# Shaping a minibinder against an Actinomycetes macro domain

A phenylalanine sits on a loop of the target, a macro domain-containing protein from Actinomycetes. The site also takes in a glycine-rich stretch of that loop and a second loop carrying an isoleucine.

Target sequence: MDSLTSSRIERLAPNEVFVFGSNAHGFHDGGAARDAFQKFGAVWGEGHGHHGQSYAIDTMSGFPTLASEVDTFLDYARAHPELRFQVTPIGTGIAGYRFDQIAPLFADSPENVVLPVEFSTWLDEQT

Starting minibinder, 64 residues: SRREELFAFFKRLKFEYFDYVDRNGPIEYEDWLREYLRRKYGMSYYEFMEEYGEEFEEFMDRLY

The two are predicted to dock like this:
């Protein structure tokens, strides 16, 4: 697991979108949220959806909200096949979810959604 | 473990801050935290960072 940890995303191609974990207030003050705010056009005060070259998923408002937000994200990604979505390991930081809770939410992701190695490895192990 | 207990505490600090902002309007987290530590624990921010800074920075890097 540790040898397959995702690298920190530093740059995006113009059609790429950085998908990160947020909170209901949109306070992007640490981790991937701070990267999104500083580098990829996330908007302070906006905790959901596509802004600039970023997409926020609220991981801090309970699992039902997180699952619903991932579903909304995947529908969005299917509607925008011209974009490539680079997903961070959302929810597995201080939100406290395990890979076996989060990775299944992405099992049917479209081709333009690039999963972090932690999620894709877990999903591959289920086959 | 000590790390799990500290992360739980830091997480509670974040939710206390969110609650404060809901009631009182925006304030920077560090400004709020400095006052909260002083008021609630009699602790300076320097003391907090000396004792817990490594774990606190790890916690902040795992948001959200």
């Amino acid at each position: 697991m540790d040898s397959l940890t995702s690298s920190r995303i530093e740059r995006l191609a113009p059609n790429e979108v950085f998908v990160f974990g947020s909170n209901a207030h949109g306070f992007h003050d640490g981790g991937a949220a701070r990267d999104a705010f500083q580098k990829f056009g996330a908007v302070w005060g906006e905790g959901h959806g596509h802004h600039g070259q970023s997409y926020a998923i609220d991981t801090m408002s309970g699992f039902p909200t997180l699952a619903s937000e991932v579903d909304t994200f995947l529908d969005y990604a299917r509607a925008h096949p011209e974009l490539r979505f680079q997903v961070t390991p959302i929810g597995t930081g201080i939100a406290g979810y395990r890979f076996d809770q989060i990775a299944p939410l992405f099992a049917d992701s479209p081709e333009n959604v690039v999963l972090p190695v932690e999620f894709s490895t877990w999903l591959d192990e289920q086959t | 473990s000590r790390r799990e207990e500290l992360f739980a505490f830091f997480k509670r600090l974040k939710f206390e801050y969110f609650d404060y902002v809901d009631r009182n309007g925006p304030i920077e987290y560090e400004d709020w935290l400095r006052e909260y530590l002083r008021r609630k624990y009699g602790m300076s921010y320097y003391e907090f960072m000396e004792e817990y800074g490594e774990e606190f920075e790890e916690f902040m890097d795992r948001l959200y």

All structures and binding outcomes here are computed, with no measurements behind them. Each mutant is made from and compared with the reference, the best design so far, and its substitutions carry forward only if it ranks better. Target residues are always marked as such; all others are the binder's.

## Tyr17Ser + Val21Ile + Arg62Ile + Tyr64Glu

Tyr17 and Val21 lie against target Phe27, and Arg62 against target Gly93 and Ile94. The terminal Tyr64 nestles among target Ser22, Asn23, Ala33 and Met60, with hydrogen bonds around it. What happens when all four change?

Predicted affinity falls steeply, and no reliable bound arrangement emerges. Trading Tyr64's ring for a charge is a plausible cause, though it is not isolated.

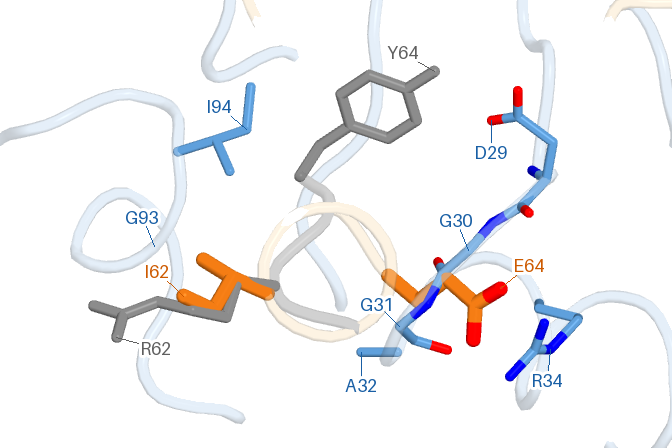
Tyr64Glu and Arg62Ile, overlaid on the earlier pose near target Asp29, Gly31 and Ile94, with old side chains gray, new ones orange and target residues blue. These views use one predicted model apiece and draw its polar contacts as dashes; only those that persist from model to model count as bonds in the text.

## Phe15Lys + Asp61Glu + Leu63Pro + Tyr64Trp

Phe15 touches target Met60, Asp61 pairs with target Arg8, and Leu63 shares a backbone hydrogen bond with target Ala32. How does replacing them along with Tyr64 turn out?

The mutant ranks far worse, and its placement is uncertain. Proline may distort the tail and tryptophan may not fit the tyrosine's pocket, but any of the four could contribute.

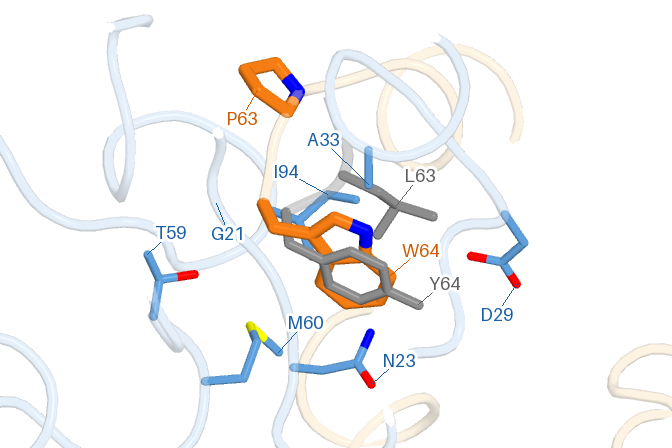
Tyr64Trp and Leu63Pro, with target Asn23, Asp29, Ala33, Met60 and Ile94.

## Pro26Tyr

Pro26, in the loop after helix 1, has no lasting contact with the target. What does tyrosine do here?

It is predicted to boost binding, and this mutant becomes the reference. Tyr26 reaches target Phe27, probably burying more of that nonpolar ring.

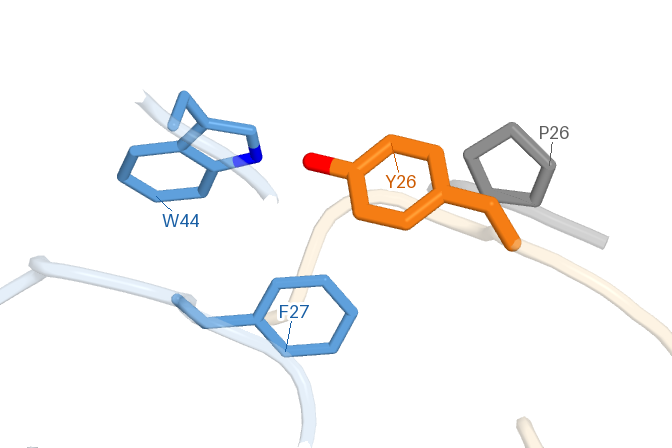
Pro26Tyr, with target Phe27 and Trp44.

## Glu5Arg + Tyr17His + Tyr29Phe + Trp32Phe

Tyr17 rests on target Phe27 and Tyr29 grazes target Asp29, while Glu5 and Trp32 lie outside the interface. Where does this combination rank?

It ranks worse. None of the new residues holds a target contact, and Met60 leaves target Asp29, although Leu63 reaches it and Tyr26 meets target Trp44. The loss cannot be pinned on one substitution.

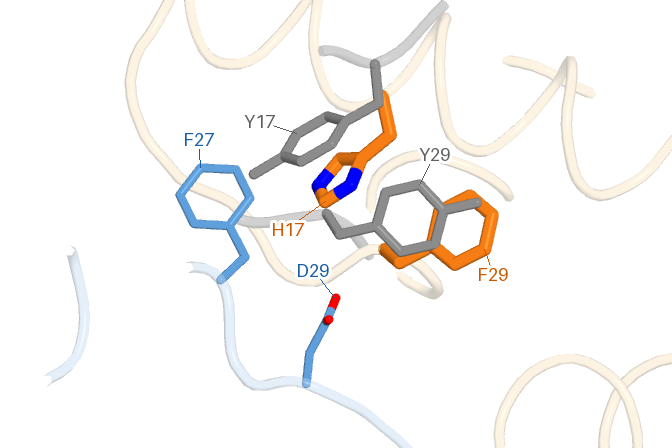
Tyr17His and Tyr29Phe, with target Phe27 and Asp29.

## Tyr17His + Arg38Glu + Lys40Glu + Glu51Arg

What if Tyr17, beside target Phe27, becomes histidine while three charges away from the interface are reversed?

Predicted affinity falls. His17 keeps the contact with target Phe27 and Leu63 gains one with target Asp29, so the contacts do not explain the decline.

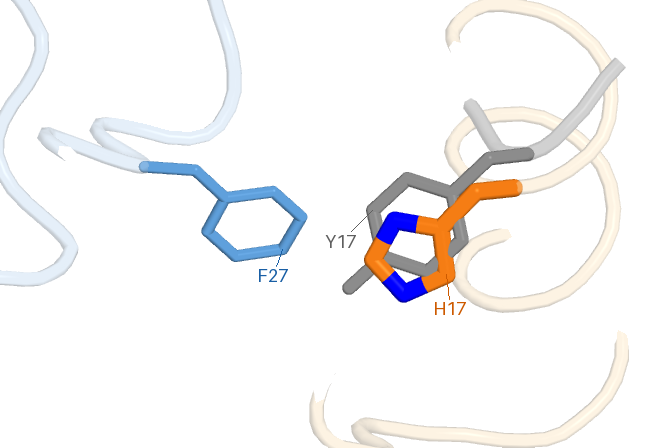
Tyr17His, with target Phe27.

## Glu28Ser + Tyr29Phe + Tyr46Glu + Arg62Asn

Arg62 leans on target Ile94 and bonds to its backbone, Tyr29 skims target Asp29, and Glu28 and Tyr46 have no regular target partner. What follows from replacing them?

The set is predicted to diminish binding. Asn62 retains the backbone bond but not the packing. The tail gains some contacts but loses hydrogen bonds to target Ala32 and Phe27, which may reflect a poorer fit.

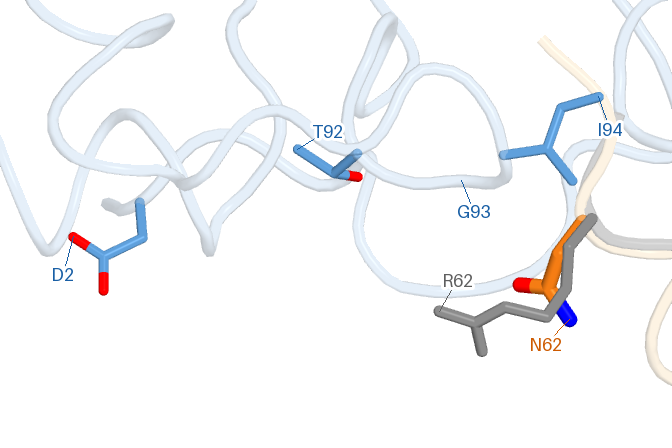
Arg62Asn, with target Thr92, Gly93 and Ile94.

## Lys11Arg + Lys14Tyr + Tyr26Pro + Lys40Arg

Lys11 hydrogen-bonds to the backbone of target Ile94 and Ala95, Lys14 forms a salt bridge with target Asp29, and Tyr26 touches target Phe27. How does changing these and the noncontacting Lys40 affect the ranking?

The mutant ranks far worse. Arg11 misses target Ala95 and Pro26 gives up target Phe27. These losses may outweigh Tyr14's hydrogen bond to target Asp29 and its contact with target Ile94.

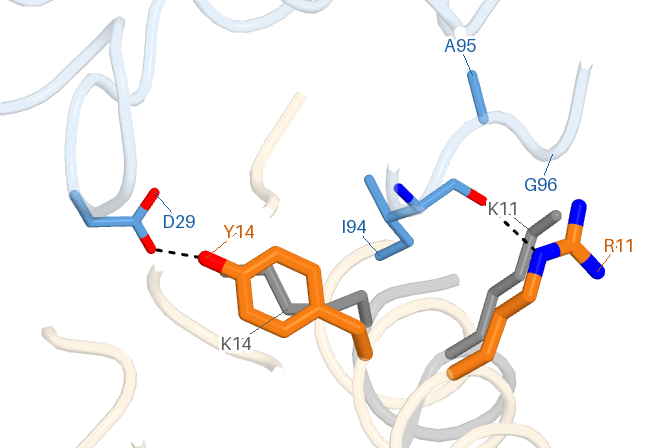
Lys11Arg and Lys14Tyr, with target Asp29, Ile94 and Ala95.

## Lys14Leu + Tyr17His + Tyr29Leu + Trp32Phe

Lys14 pairs with target Asp29, which Tyr29 brushes. Tyr17 meets target Phe27, and Trp32 has no target partner. What comes of these four substitutions?

Predicted affinity rises, and all four enter the reference. His17 stays against target Phe27, while Leu14 only grazes target Met60 and Leu29 target Asp29. The salt bridge appears dispensable, but the contacts reveal no clear source of the gain.

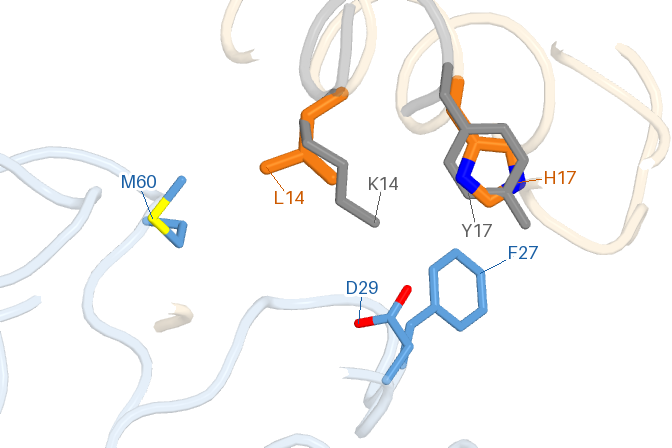
Tyr17His and Lys14Leu, with target Phe27, Asp29 and Met60.

## Glu28Ser + Phe56Tyr

Neither Glu28 in the loop nor Phe56 in helix 3 consistently touches the target. Does changing them matter?

The pair is predicted to boost binding and is carried forward. Both new residues stay off the target, but Leu29 and Leu63 settle against target Asp29, while Tyr64 loses its hydrogen bond there and gains packing with target Phe27. The benefit is probably indirect.

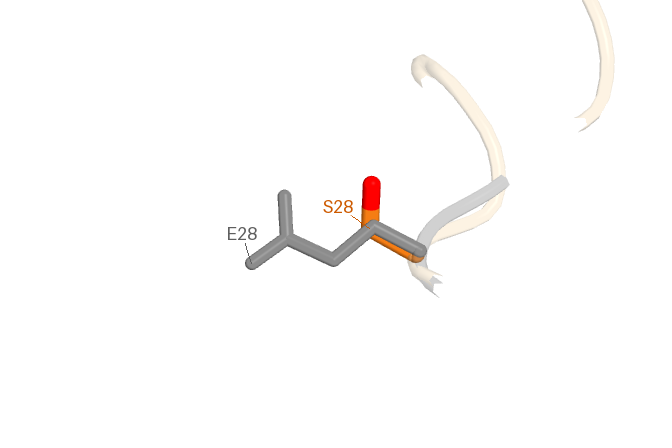
Glu28Ser, with no target residue near enough to draw.

## Lys11Met

Lys11 lies along target Ile94 and donates hydrogen bonds to the backbone of target Ile94 and Ala95. How does methionine compare?

It ranks worse. Met11 still touches target Ile94 but makes neither bond, and Phe7 and Val21 lose contact with target Ile94 and His25, respectively. Lysine's amino group seems to supply what a nonpolar chain of similar length cannot.

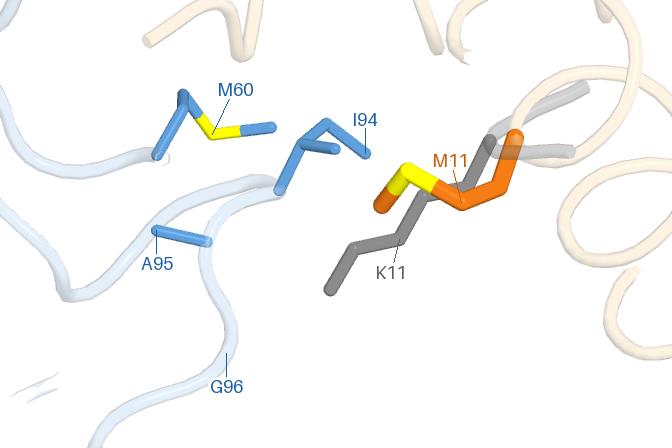
Lys11Met, with target Ile94, Ala95 and Gly96.

## Phe18Tyr

Phe18 sits against target Asn23, His25 and Phe27. What does adding a hydroxyl do?

Predicted affinity falls sharply. Tyr18 keeps those neighbors and Tyr26 gains a hydrogen bond to target Trp44, but Asp61 loses target Arg8 and Tyr64 its packing with target Phe27. The hydroxyl may be costly to bury or may nudge the binder, though the local contacts show no cause.

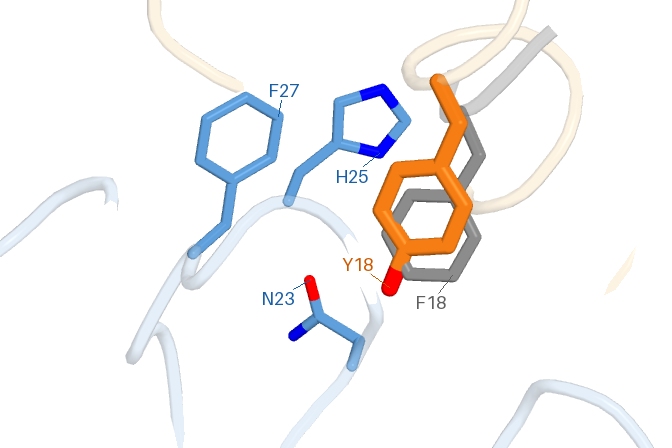
Phe18Tyr, with target Asn23, His25 and Phe27.

## Phe15Glu

Phe15 covers target Met60. What is the effect of a glutamate here?

It is predicted to diminish binding. Glu15 makes no lasting target contact, and Leu29 and Leu63 slip from target Asp29. A carboxylate is probably a poor partner for the target's nonpolar methionine.

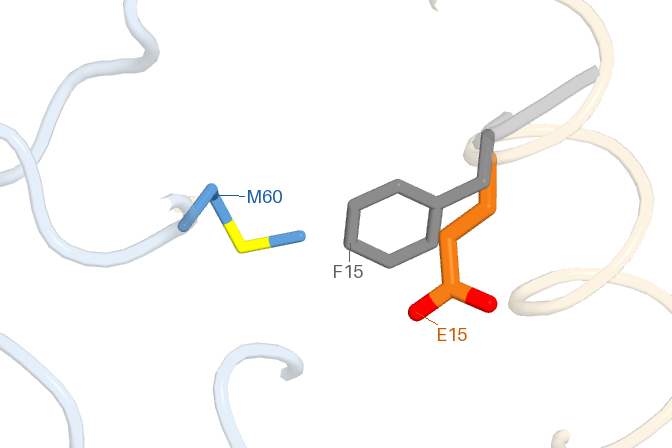
Phe15Glu, with target Met60.

## Met60Trp

The binder's Met60 touches target Asp29 and shares a backbone hydrogen bond with target Gly31. How does a larger side chain fare?

The mutant ranks far worse. Trp60 keeps both interactions and also reaches target Gly30 and Ile94, but Phe7 and Lys11 stop packing against target Ile94, and Leu29 leaves target Asp29. The bulky ring seems to gain contacts by displacing its neighbors.

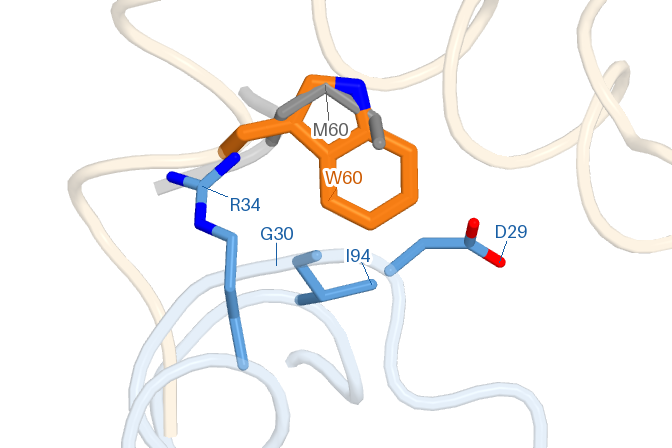
Met60Trp, with target Asp29, Gly30 and Ile94.

## Phe18Asn + Asp22Asn

Phe18 spans target Asn23, His25 and Phe27, and Asp22 hydrogen-bonds to target His25. What if both become asparagine?

Predicted affinity falls a long way, with no dependable pose. Removing the ring is a likely cause, though the part played by Asp22Asn cannot be separated.

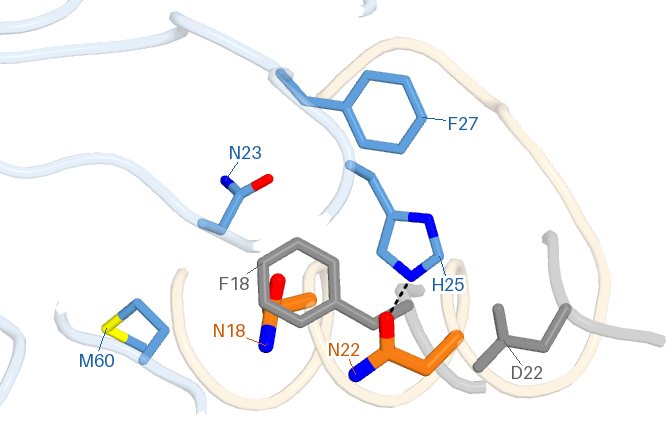
Phe18Asn and Asp22Asn, with target Asn23, His25 and Phe27.

## Val21Tyr + Tyr26Val

Val21 contacts target His25 and Phe27, and Tyr26 also meets target Phe27. What happens when they exchange side chains?

The swap is predicted to diminish binding greatly. Tyr21 keeps valine's partners, but Val26 loses target Phe27, and Tyr64 no longer packs there. A ring at position 21 apparently does not replace one at 26.

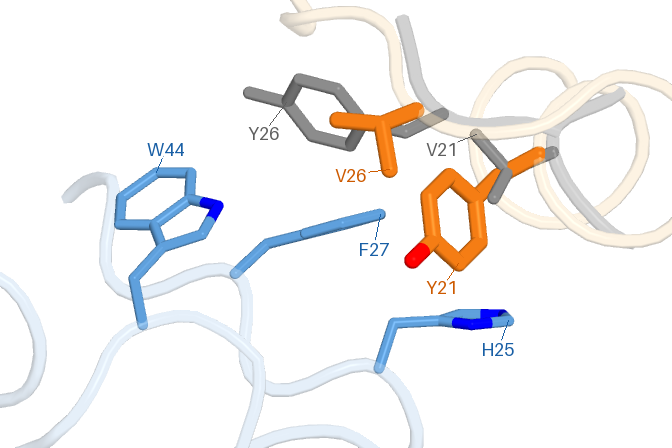
Val21Tyr and Tyr26Val, with target His25, Phe27 and Trp44.

## Val21Leu + Leu29Phe + Phe59Val + Tyr64Arg

Val21 touches target His25 and Phe27, Leu29 target Asp29, and Phe59 target Ile94, while Tyr64 fills the pocket by target Asn23. How does the design respond to replacing them?

It ranks far worse and cannot be placed with confidence. Arginine may suit the pocket poorly, but three other packing residues change with it.

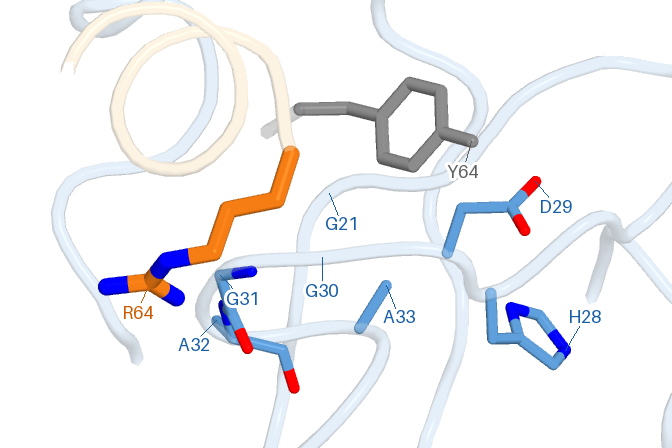
Tyr64Arg, overlaid on the earlier pose near target Gly21, Asp29 and Ala33.

## Lys11Arg + Arg62Asn

Lys11 and Arg62 both rest on target Ile94 and bond to its backbone, and Lys11 also bonds to target Ala95. What do other polar side chains do?

Predicted affinity falls. Both new residues keep their hold on target Ile94, but the bond to target Ala95 disappears, as does Asp61's salt bridge with target Arg8. Lysine may fit this loop better than arginine, although Asn62 could share the responsibility.

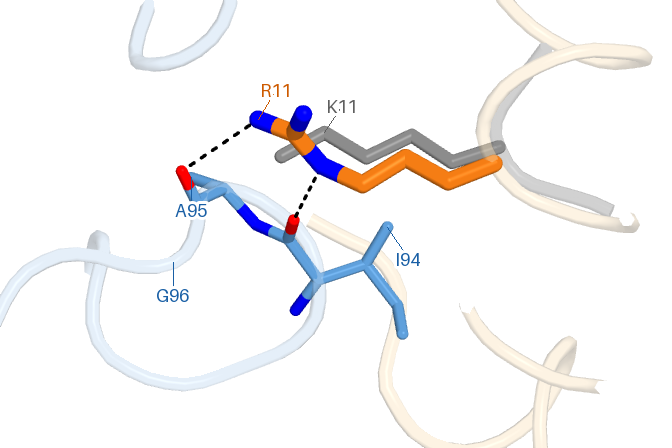
Lys11Arg, with target Ile94, Ala95 and Gly96.

## Met60Phe + Tyr64Trp

The binder's Met60 lies on target Asp29, and Tyr64 hydrogen-bonds to target Asn23, Phe27 and Thr59. What results from enlarging both?

The mutant ranks far worse. Phe60 adds a contact with target Gly30, but Trp64 exchanges the tyrosine's whole network for target Gly31 and Gly91, and Arg62 releases target Ile94. The added bulk probably pushes the tail out of position.

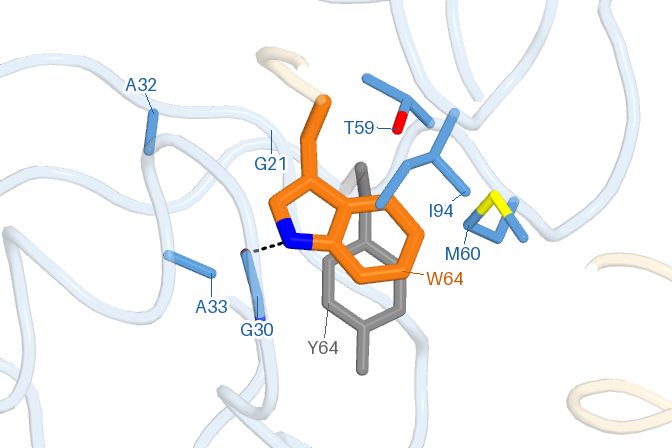
Tyr64Trp, with target Gly21, Ala33, Thr59, Met60 and Ile94.

## Phe18Thr

How does threonine serve in place of Phe18, against target Asn23, His25 and Phe27?

It is predicted to diminish binding severely, and no trustworthy pose remains. A small polar side chain probably cannot cover the surface that the ring occupies.

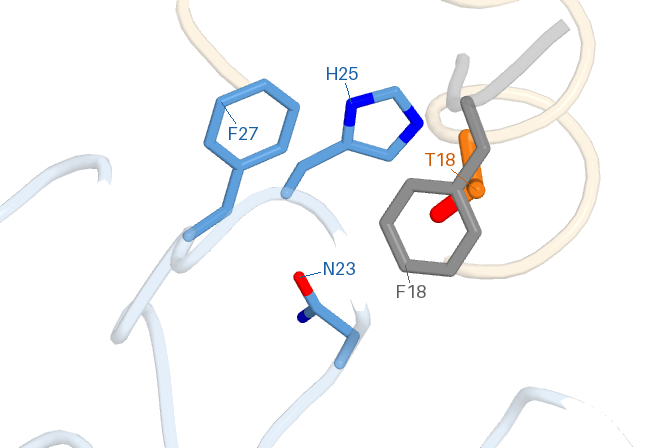
Phe18Thr, with target Asn23, His25 and Phe27.

## Lys14Leu + Tyr17His + Pro26Tyr + Glu28Ser + Tyr29Leu + Trp32Phe + Phe56Tyr

The best design overall is the reference established by Glu28Ser + Phe56Tyr. It carries these seven substitutions, ranks far better than the start and has a confidently predicted interface.

Final sequence: SRREELFAFFKRLLFEHFDYVDRNGYISLEDFLREYLRRKYGMSYYEFMEEYGEEYEEFMDRLY

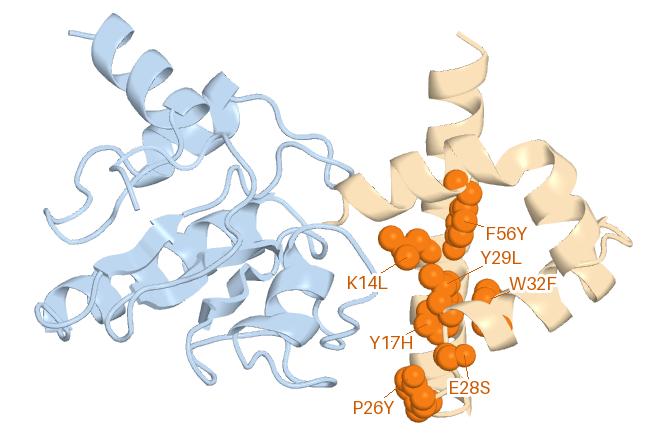
The whole final complex, with the target pale blue, the binder pale orange and side chains that differ from the start as orange spheres.

## What this target wants from a binder

The predictions favor surrounding target Phe27 and His25 with rings and compact nonpolar side chains. Phenylalanine at 18 and tyrosine at 26 have the clearest support, with His17, Val21 and the hydrogen-bonding Asp22 completing the patch. On the same helix as Phe18, they favor lysine at 11 for the backbone of target Ile94 and Ala95, and a nonpolar ring at 15 for target Met60.

At the C-terminus, the favored design uses the backbones of Met60, Arg62 and Leu63 to bond with target Gly31, Ile94 and Ala32, and pairs Asp61 with target Arg8. A flexible methionine suits position 60. Tyrosine at 64 offers both packing and hydrogen bonds, and every mutant lacking it ranks far worse, although none changes it alone.

The predictions argue against a hydroxyl or a small polar residue at 18, negative charge at 15, loss of the amino group at 11 and bulky rings at 60. A side chain that touches more of the target can still lower predicted affinity, so each substitution is best judged together with what its neighbors lose.